Side-chain recognition between a minibinder and a halobacterial DUF7718 protein

A protein surface that mixes nonpolar side chains, acidic groups and exposed backbone poses a double problem: a partner must cover the nonpolar parts while compensating any polar group that it deprives of water. Such was the site on this DUF7718 domain-containing protein from Halobacteria, against which variants of a 63-residue minibinder were ranked. All structures and effects on binding were computational predictions, not measurements.

Target sequence: MTDYEVTPPPERLADRVQLRTAFSTERGEVTKFMIQLEYWLDGDWHEVVRYDHDRDAPGGHDVTEEGVHRDVYRDGEKYDTEEVSPPIPANEAFDHAEEDLRENIERLIKRFEKWHGVKDRSDP

Starting binder: VKRPEEFTVEEYLRILEEIEDSGGGQRQAFLILLEILAAKMGISLEEAARVAQAYIERRRAAR

The two are predicted to dock like this:
Amino acid sequence: MTDYEVTPPPERLADRVQLRTAFSTERGEVTKFMIQLEYWLDGDWHEVVRYDHDRDAPGGHDVTEEGVHRDVYRDGEKYDTEEVSPPIPANEAFDHAEEDLRENIERLIKRFEKWHGVKDRSDP
Amino acid sequence: VKRPEEFTVEEYLRILEEIEDSGGGQRQAFLILLEILAAKMGISLEEAARVAQAYIERRRAAR
């Protein structure tokens, strides 16, 4: 019966990079979640990628029918959606999305930096 | 809708118990809740894990 909504403070992962996470449980199972990677750019936190599952939200993703997807942001708007997995249960999807992010996080940040003209020192 | 900062220590322990009773395997949800519990109690994550385990074992023995 009791739905718990859990929203910890953002976790700082590196200079200019933070992670927002939220999830809901019911009877010990994850029923909704959001994982959002953000980058500090021009005085604000900007979305880099977002994973989510919320069957009850208008326009929300349903991982049990769509699989896990990575929504990709560019210039403050959804630019693309990348497929991560086939349809899977919601309680497994949260762990899967977190694993996908950790496996790909460096590539995702570098692509965002390139798109937004953020310099790194690897090569002029 | 009940936010984490409004939960008591016992309420956190009940949520952790529910996740463990569902068969485990929800590692990110469990870990995040343990981290919140540890911060609320002012203890390490390892100590919070032992507190949660003892609570869950005590509850199972009472059933």

In the starting model, the binder's N-terminal loop lay along target residues Y4 to T7, and its first helix reached Y4 and the loop residue G28. Its second helix met V6, P8 and F23, along with F94, D95 and E98 on a target helix. Each step made one edit to the template, meaning the best design up to that point.

The first step, I19R, replaced an isoleucine in the binder's first helix that rested against target G28. The predicted verdict was destabilizing for binding, and the edit was dropped. The variant could not be placed with confidence. Glycine leaves its backbone open to close approach, which probably suited a compact hydrocarbon better than a long, charged side chain.

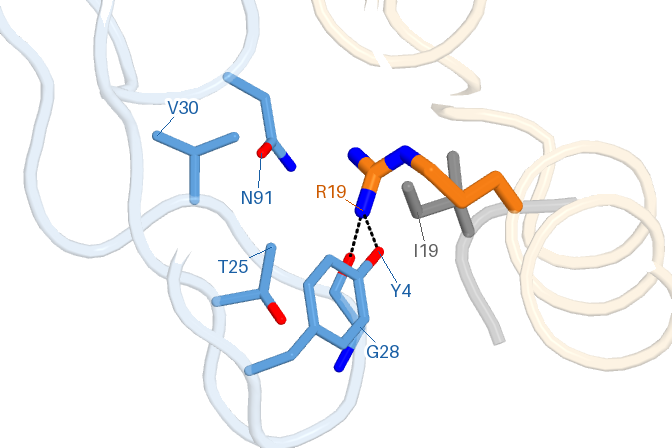
I19R near target Y4, T25, G28 and V30, with the old side chain in gray, the new one in orange and target residues in blue. Dashes in these pictures mark polar contacts in a single prediction; the text goes by what most predictions agree on, which may be fewer bonds.

In the same helix, I15L altered a residue that touched target Y4. The mutant was classed as affinity-neutral in the prediction, so the template kept I15. Leucine also met Y4, while neighboring contacts shifted, which suggested that the ring accepted either branching pattern.

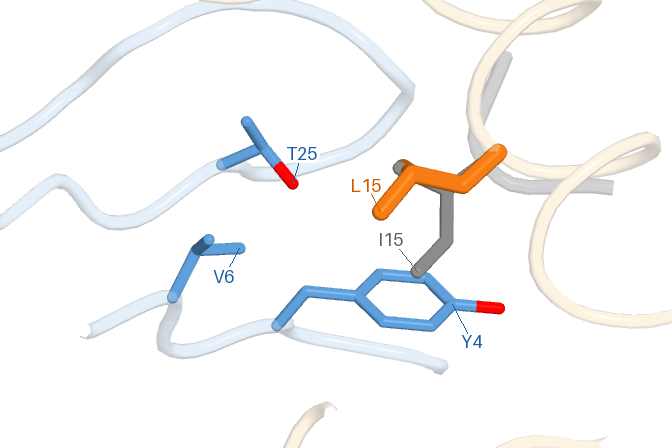
I15L beside target Y4, V6 and T25.

A29Y changed an alanine in the binder's second helix that sat against target F23 and F94. With this edit applied, contact with the target was expected to weaken greatly, and alanine stayed. No reliable bound arrangement emerged. The space beside the two target rings was probably too small for a third.

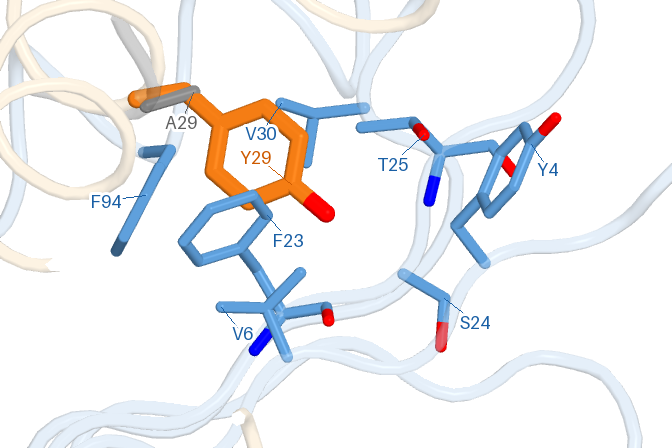
A29Y laid onto the template's pose, among target residues including F23, T25, V30 and F94.

A29L put an aliphatic side chain in place of the same alanine, next to target F23 and F94. The binder bearing it was predicted to engage less tightly than the template and was set aside. Its placement was also uncertain. Leucine cost less than tyrosine, consistent with a position limited by volume even for a nonpolar residue.

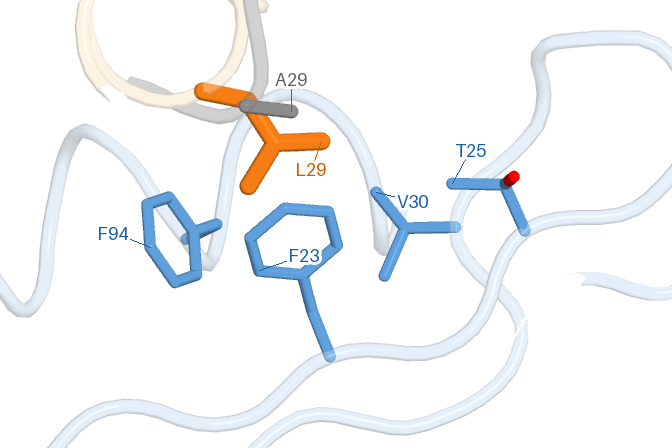
A29L with target F23, T25, V30 and F94.

I19H returned to the isoleucine over target G28. The change was computed to destabilize binding, and I19 remained. The model again gave no trustworthy geometry. Histidine and arginine differ in shape but are both more polar than isoleucine, so the loss of a fitted nonpolar contact could account for both results.

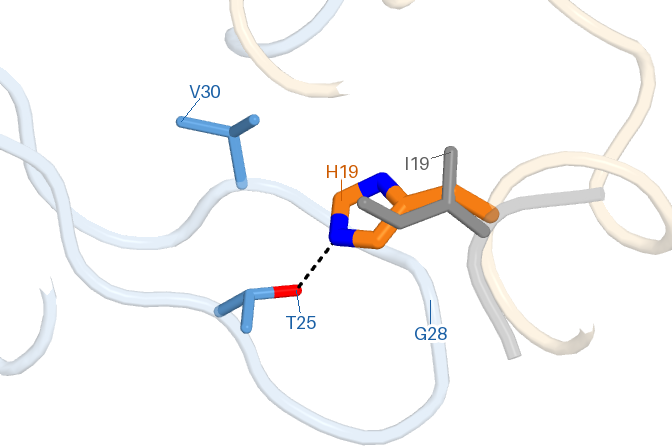
I19H near target T25, G28 and V30.

F7W exchanged an aromatic residue in the binder's N-terminal loop that leaned on target Y4. Its predicted class was affinity-neutral, and it was not adopted. Tryptophan reached target V6 as well as Y4. There seemed to be room for the larger ring, but the added contact brought no evident benefit.

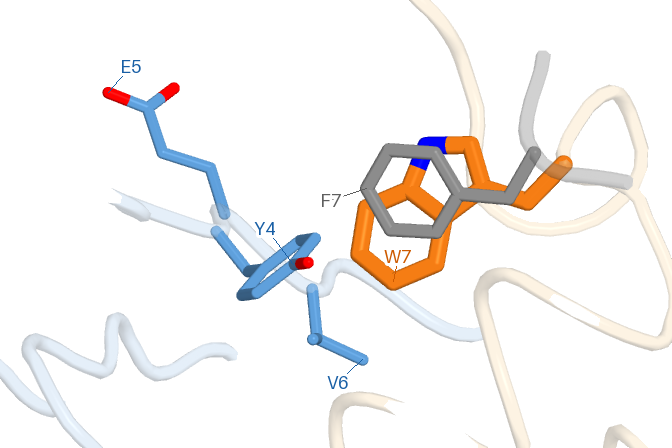
F7W alongside target Y4, E5 and V6.

L33R replaced a second-helix leucine that covered the target strand residues V6 and F23. On making this edit, the modelled association weakened sharply, so leucine was retained. The variant had no dependable pose. A likely cause was the cost of stripping water from a charge against nonpolar side chains.

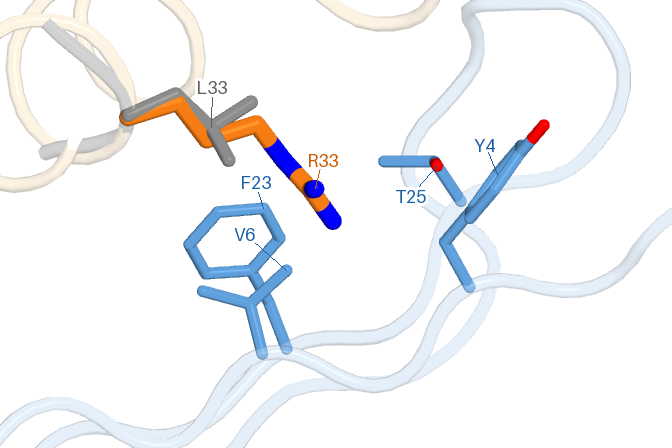
L33R superimposed on the template's pose, with target Y4, V6, F23 and T25.

L33F substituted a ring for that leucine at target V6 and F23. This binder was expected to hold the target less tightly than the template and was not kept. Phenylalanine preserved both contacts, but others were lost, including that of binder A29 with target F94. Nonpolar character apparently made it less damaging than arginine, although its rigid bulk may have displaced its neighbors.

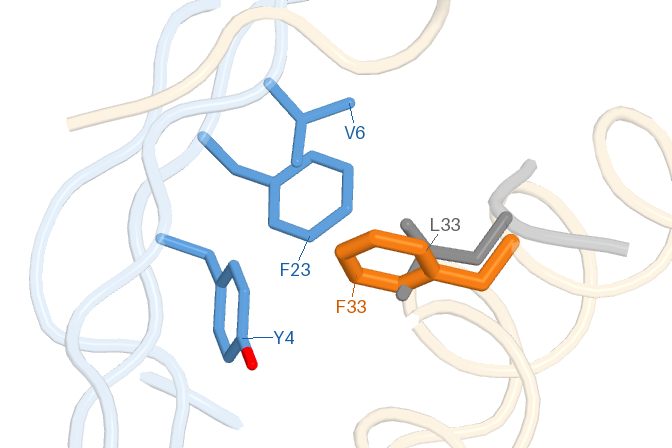
L33F against target Y4, V6 and F23.

E18S shortened a first-helix glutamate that only grazed target Y4, R27 and G28. The computed verdict was neutral for binding, leaving the template unchanged. Serine still brushed target R27 and G28, and the acidic group seemed to contribute little in this template.

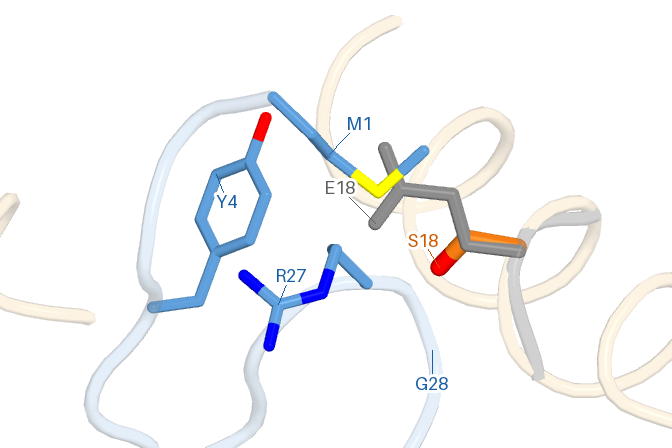
E18S near target Y4, R27 and G28.

G24K added a side chain in the loop between the binder's first two helices, where glycine had made no consistent target contact. The mutant was predicted to be affinity-enhancing and became the template. Lysine lay against target E29, while binder S22 ceased to pack against target G28. The new contact and the complementary charge may both have helped, although no salt bridge was identified.

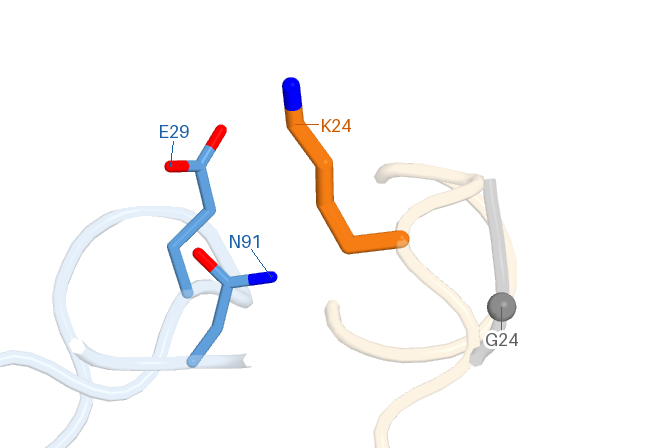
G24K with target E29 and N91, the previous binder laid onto the new pose.

I36M changed a second-helix isoleucine that touched target P8. With the edit in place, binding was expected to strengthen greatly, and G24K/I36M became the template. Methionine kept the P8 contact and extended to target V6. Its longer, unbranched chain probably covered nonpolar surface beyond the reach of isoleucine.

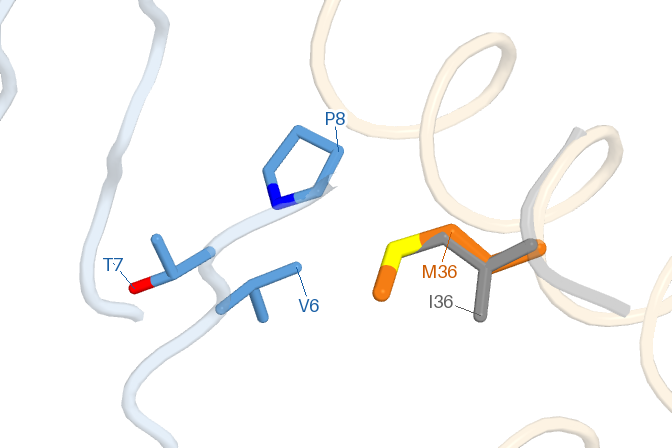
I36M beside target V6, T7 and P8.

P4S replaced a proline in the binder's N-terminal loop that, in this template, no longer held a steady contact with the target. The resulting binder was predicted to engage more tightly, and the edit was carried forward. Serine formed a backbone-to-backbone hydrogen bond with target E5, touched V6 and hydrogen-bonded to the backbone of T7. Binder R3 and F7 also gained contacts with target E5 and V6, respectively. Proline lacks an amide hydrogen and restricts the main chain, so its replacement plausibly let the loop pair with the target strand.

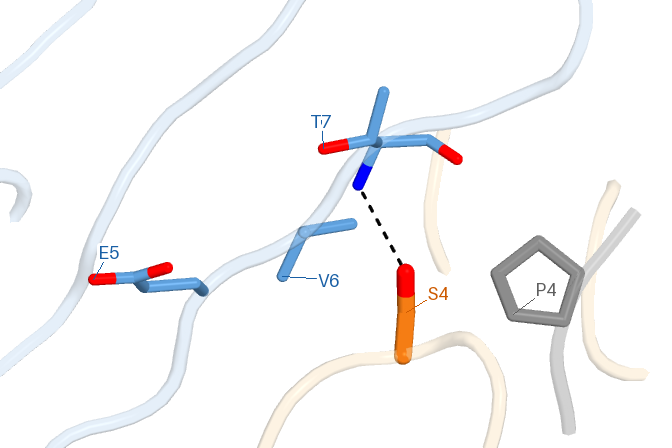
P4S along target E5, V6 and T7, the previous binder laid onto the new pose.

V1L lengthened the binder's first residue, which rested on target E5. The change was judged neutral for predicted binding, and valine stayed. Leucine additionally touched target D3, but hydrocarbon against acidic residues at a chain end probably offered little.

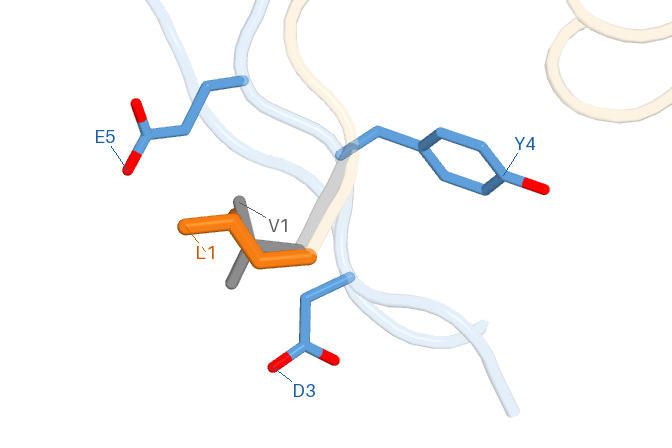
V1L with target D3, Y4 and E5.

Q26I replaced a binder loop glutamine that hydrogen-bonded to the backbone of target G28 and V30 and touched N91. The calculation classed the mutant as affinity-reducing, and glutamine was kept. Isoleucine contacted target E29, V30 and N91, and binder S22 regained its hydrogen bond and packing with target G28. These apparently did not repay the loss of the glutamine's hydrogen bonds.

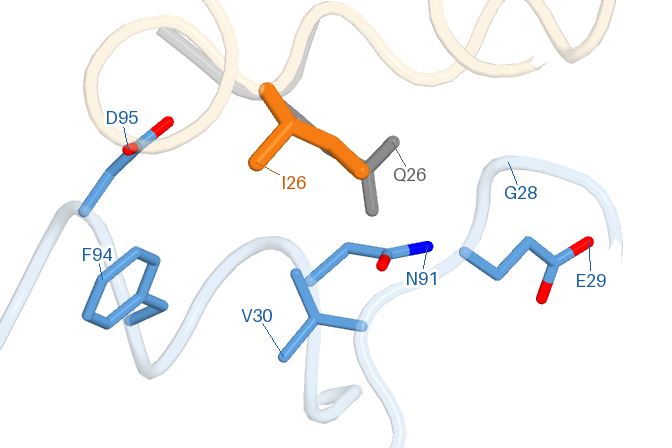
Q26I among target G28, E29, V30 and N91.

R27K exchanged basic residues at the start of the binder's second helix, where the backbone hydrogen-bonded to target D95. When it was applied, binding was expected to remain about the same, so the template kept arginine. Lysine made the same bond, presumably because a main-chain interaction depended little on which of the two side chains was present.

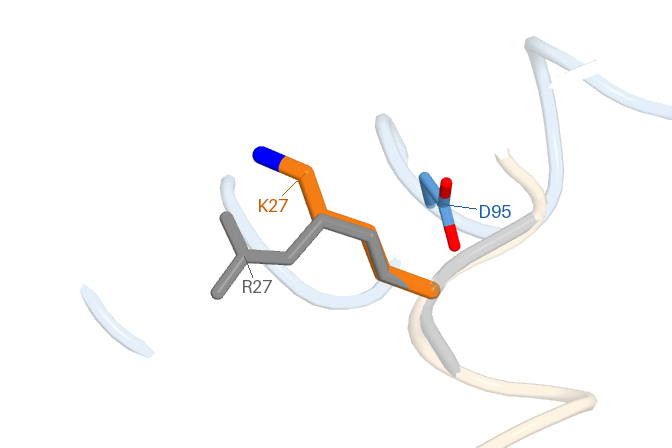
R27K next to target D95.

K2L altered a binder lysine that lay against target T2 and Y4 and paired its backbone with those of D3 and E5. The binder bearing it was modelled as engaging about as tightly as the template, which stayed as it was. Leucine reproduced all these contacts, suggesting that the positive charge was dispensable.

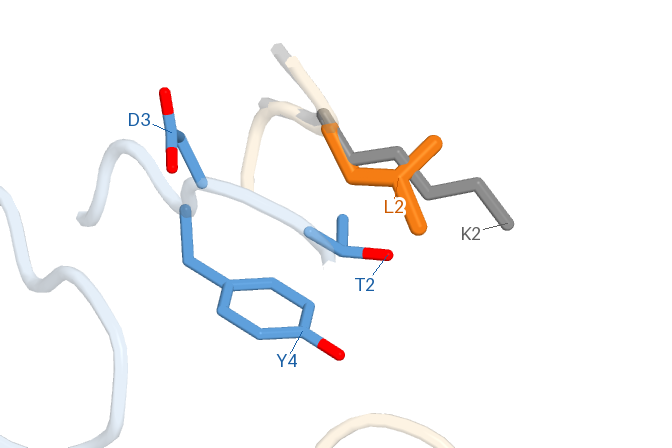
K2L alongside target T2, D3 and Y4.

The best design overall was G24K/I36M/P4S, which ranked far above the starting binder and had a confidently predicted interface.

Final binder: VKRSEEFTVEEYLRILEEIEDSGKGQRQAFLILLEMLAAKMGISLEEAARVAQAYIERRRAAR

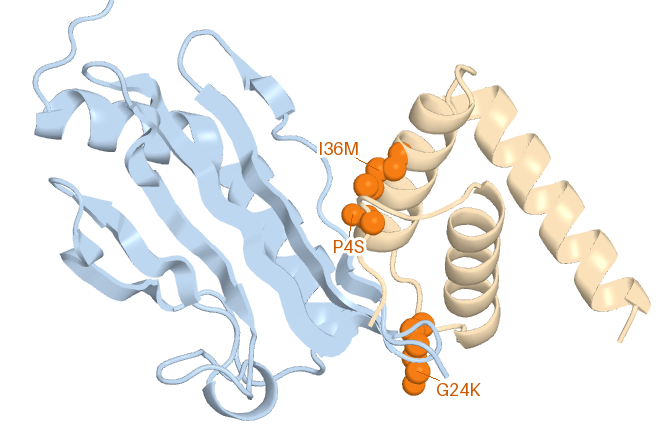
The final complex, with the target in pale blue, the binder in pale orange and the side chains that differ from the start as orange spheres.

The predictions favored a closely fitted nonpolar center, with binder A29, I32, L33 and M36 covering target V6, P8, F23 and F94. Among the residues compared, position 29 did best with small alanine, position 33 with leucine and position 36 with long, flexible methionine. Binder I19 supplied an aliphatic contact at target G28. Over target Y4 there was more latitude, with either aromatic residue tried at binder position 7 and either aliphatic isomer at 15.

Around this center, the predictions favored hydrogen bonds involving backbone: serine at binder position 4 pairing with the target strand, and glutamine at 26 reaching target G28 and V30. The main chain at binder positions 2, 27 and 28 added further bonds, and lysine at 24 suited target E29. The changes to avoid were extra bulk at binder position 29, a charge or ring at 33, large polar residues at 19, proline at 4 and a purely nonpolar side chain at 26.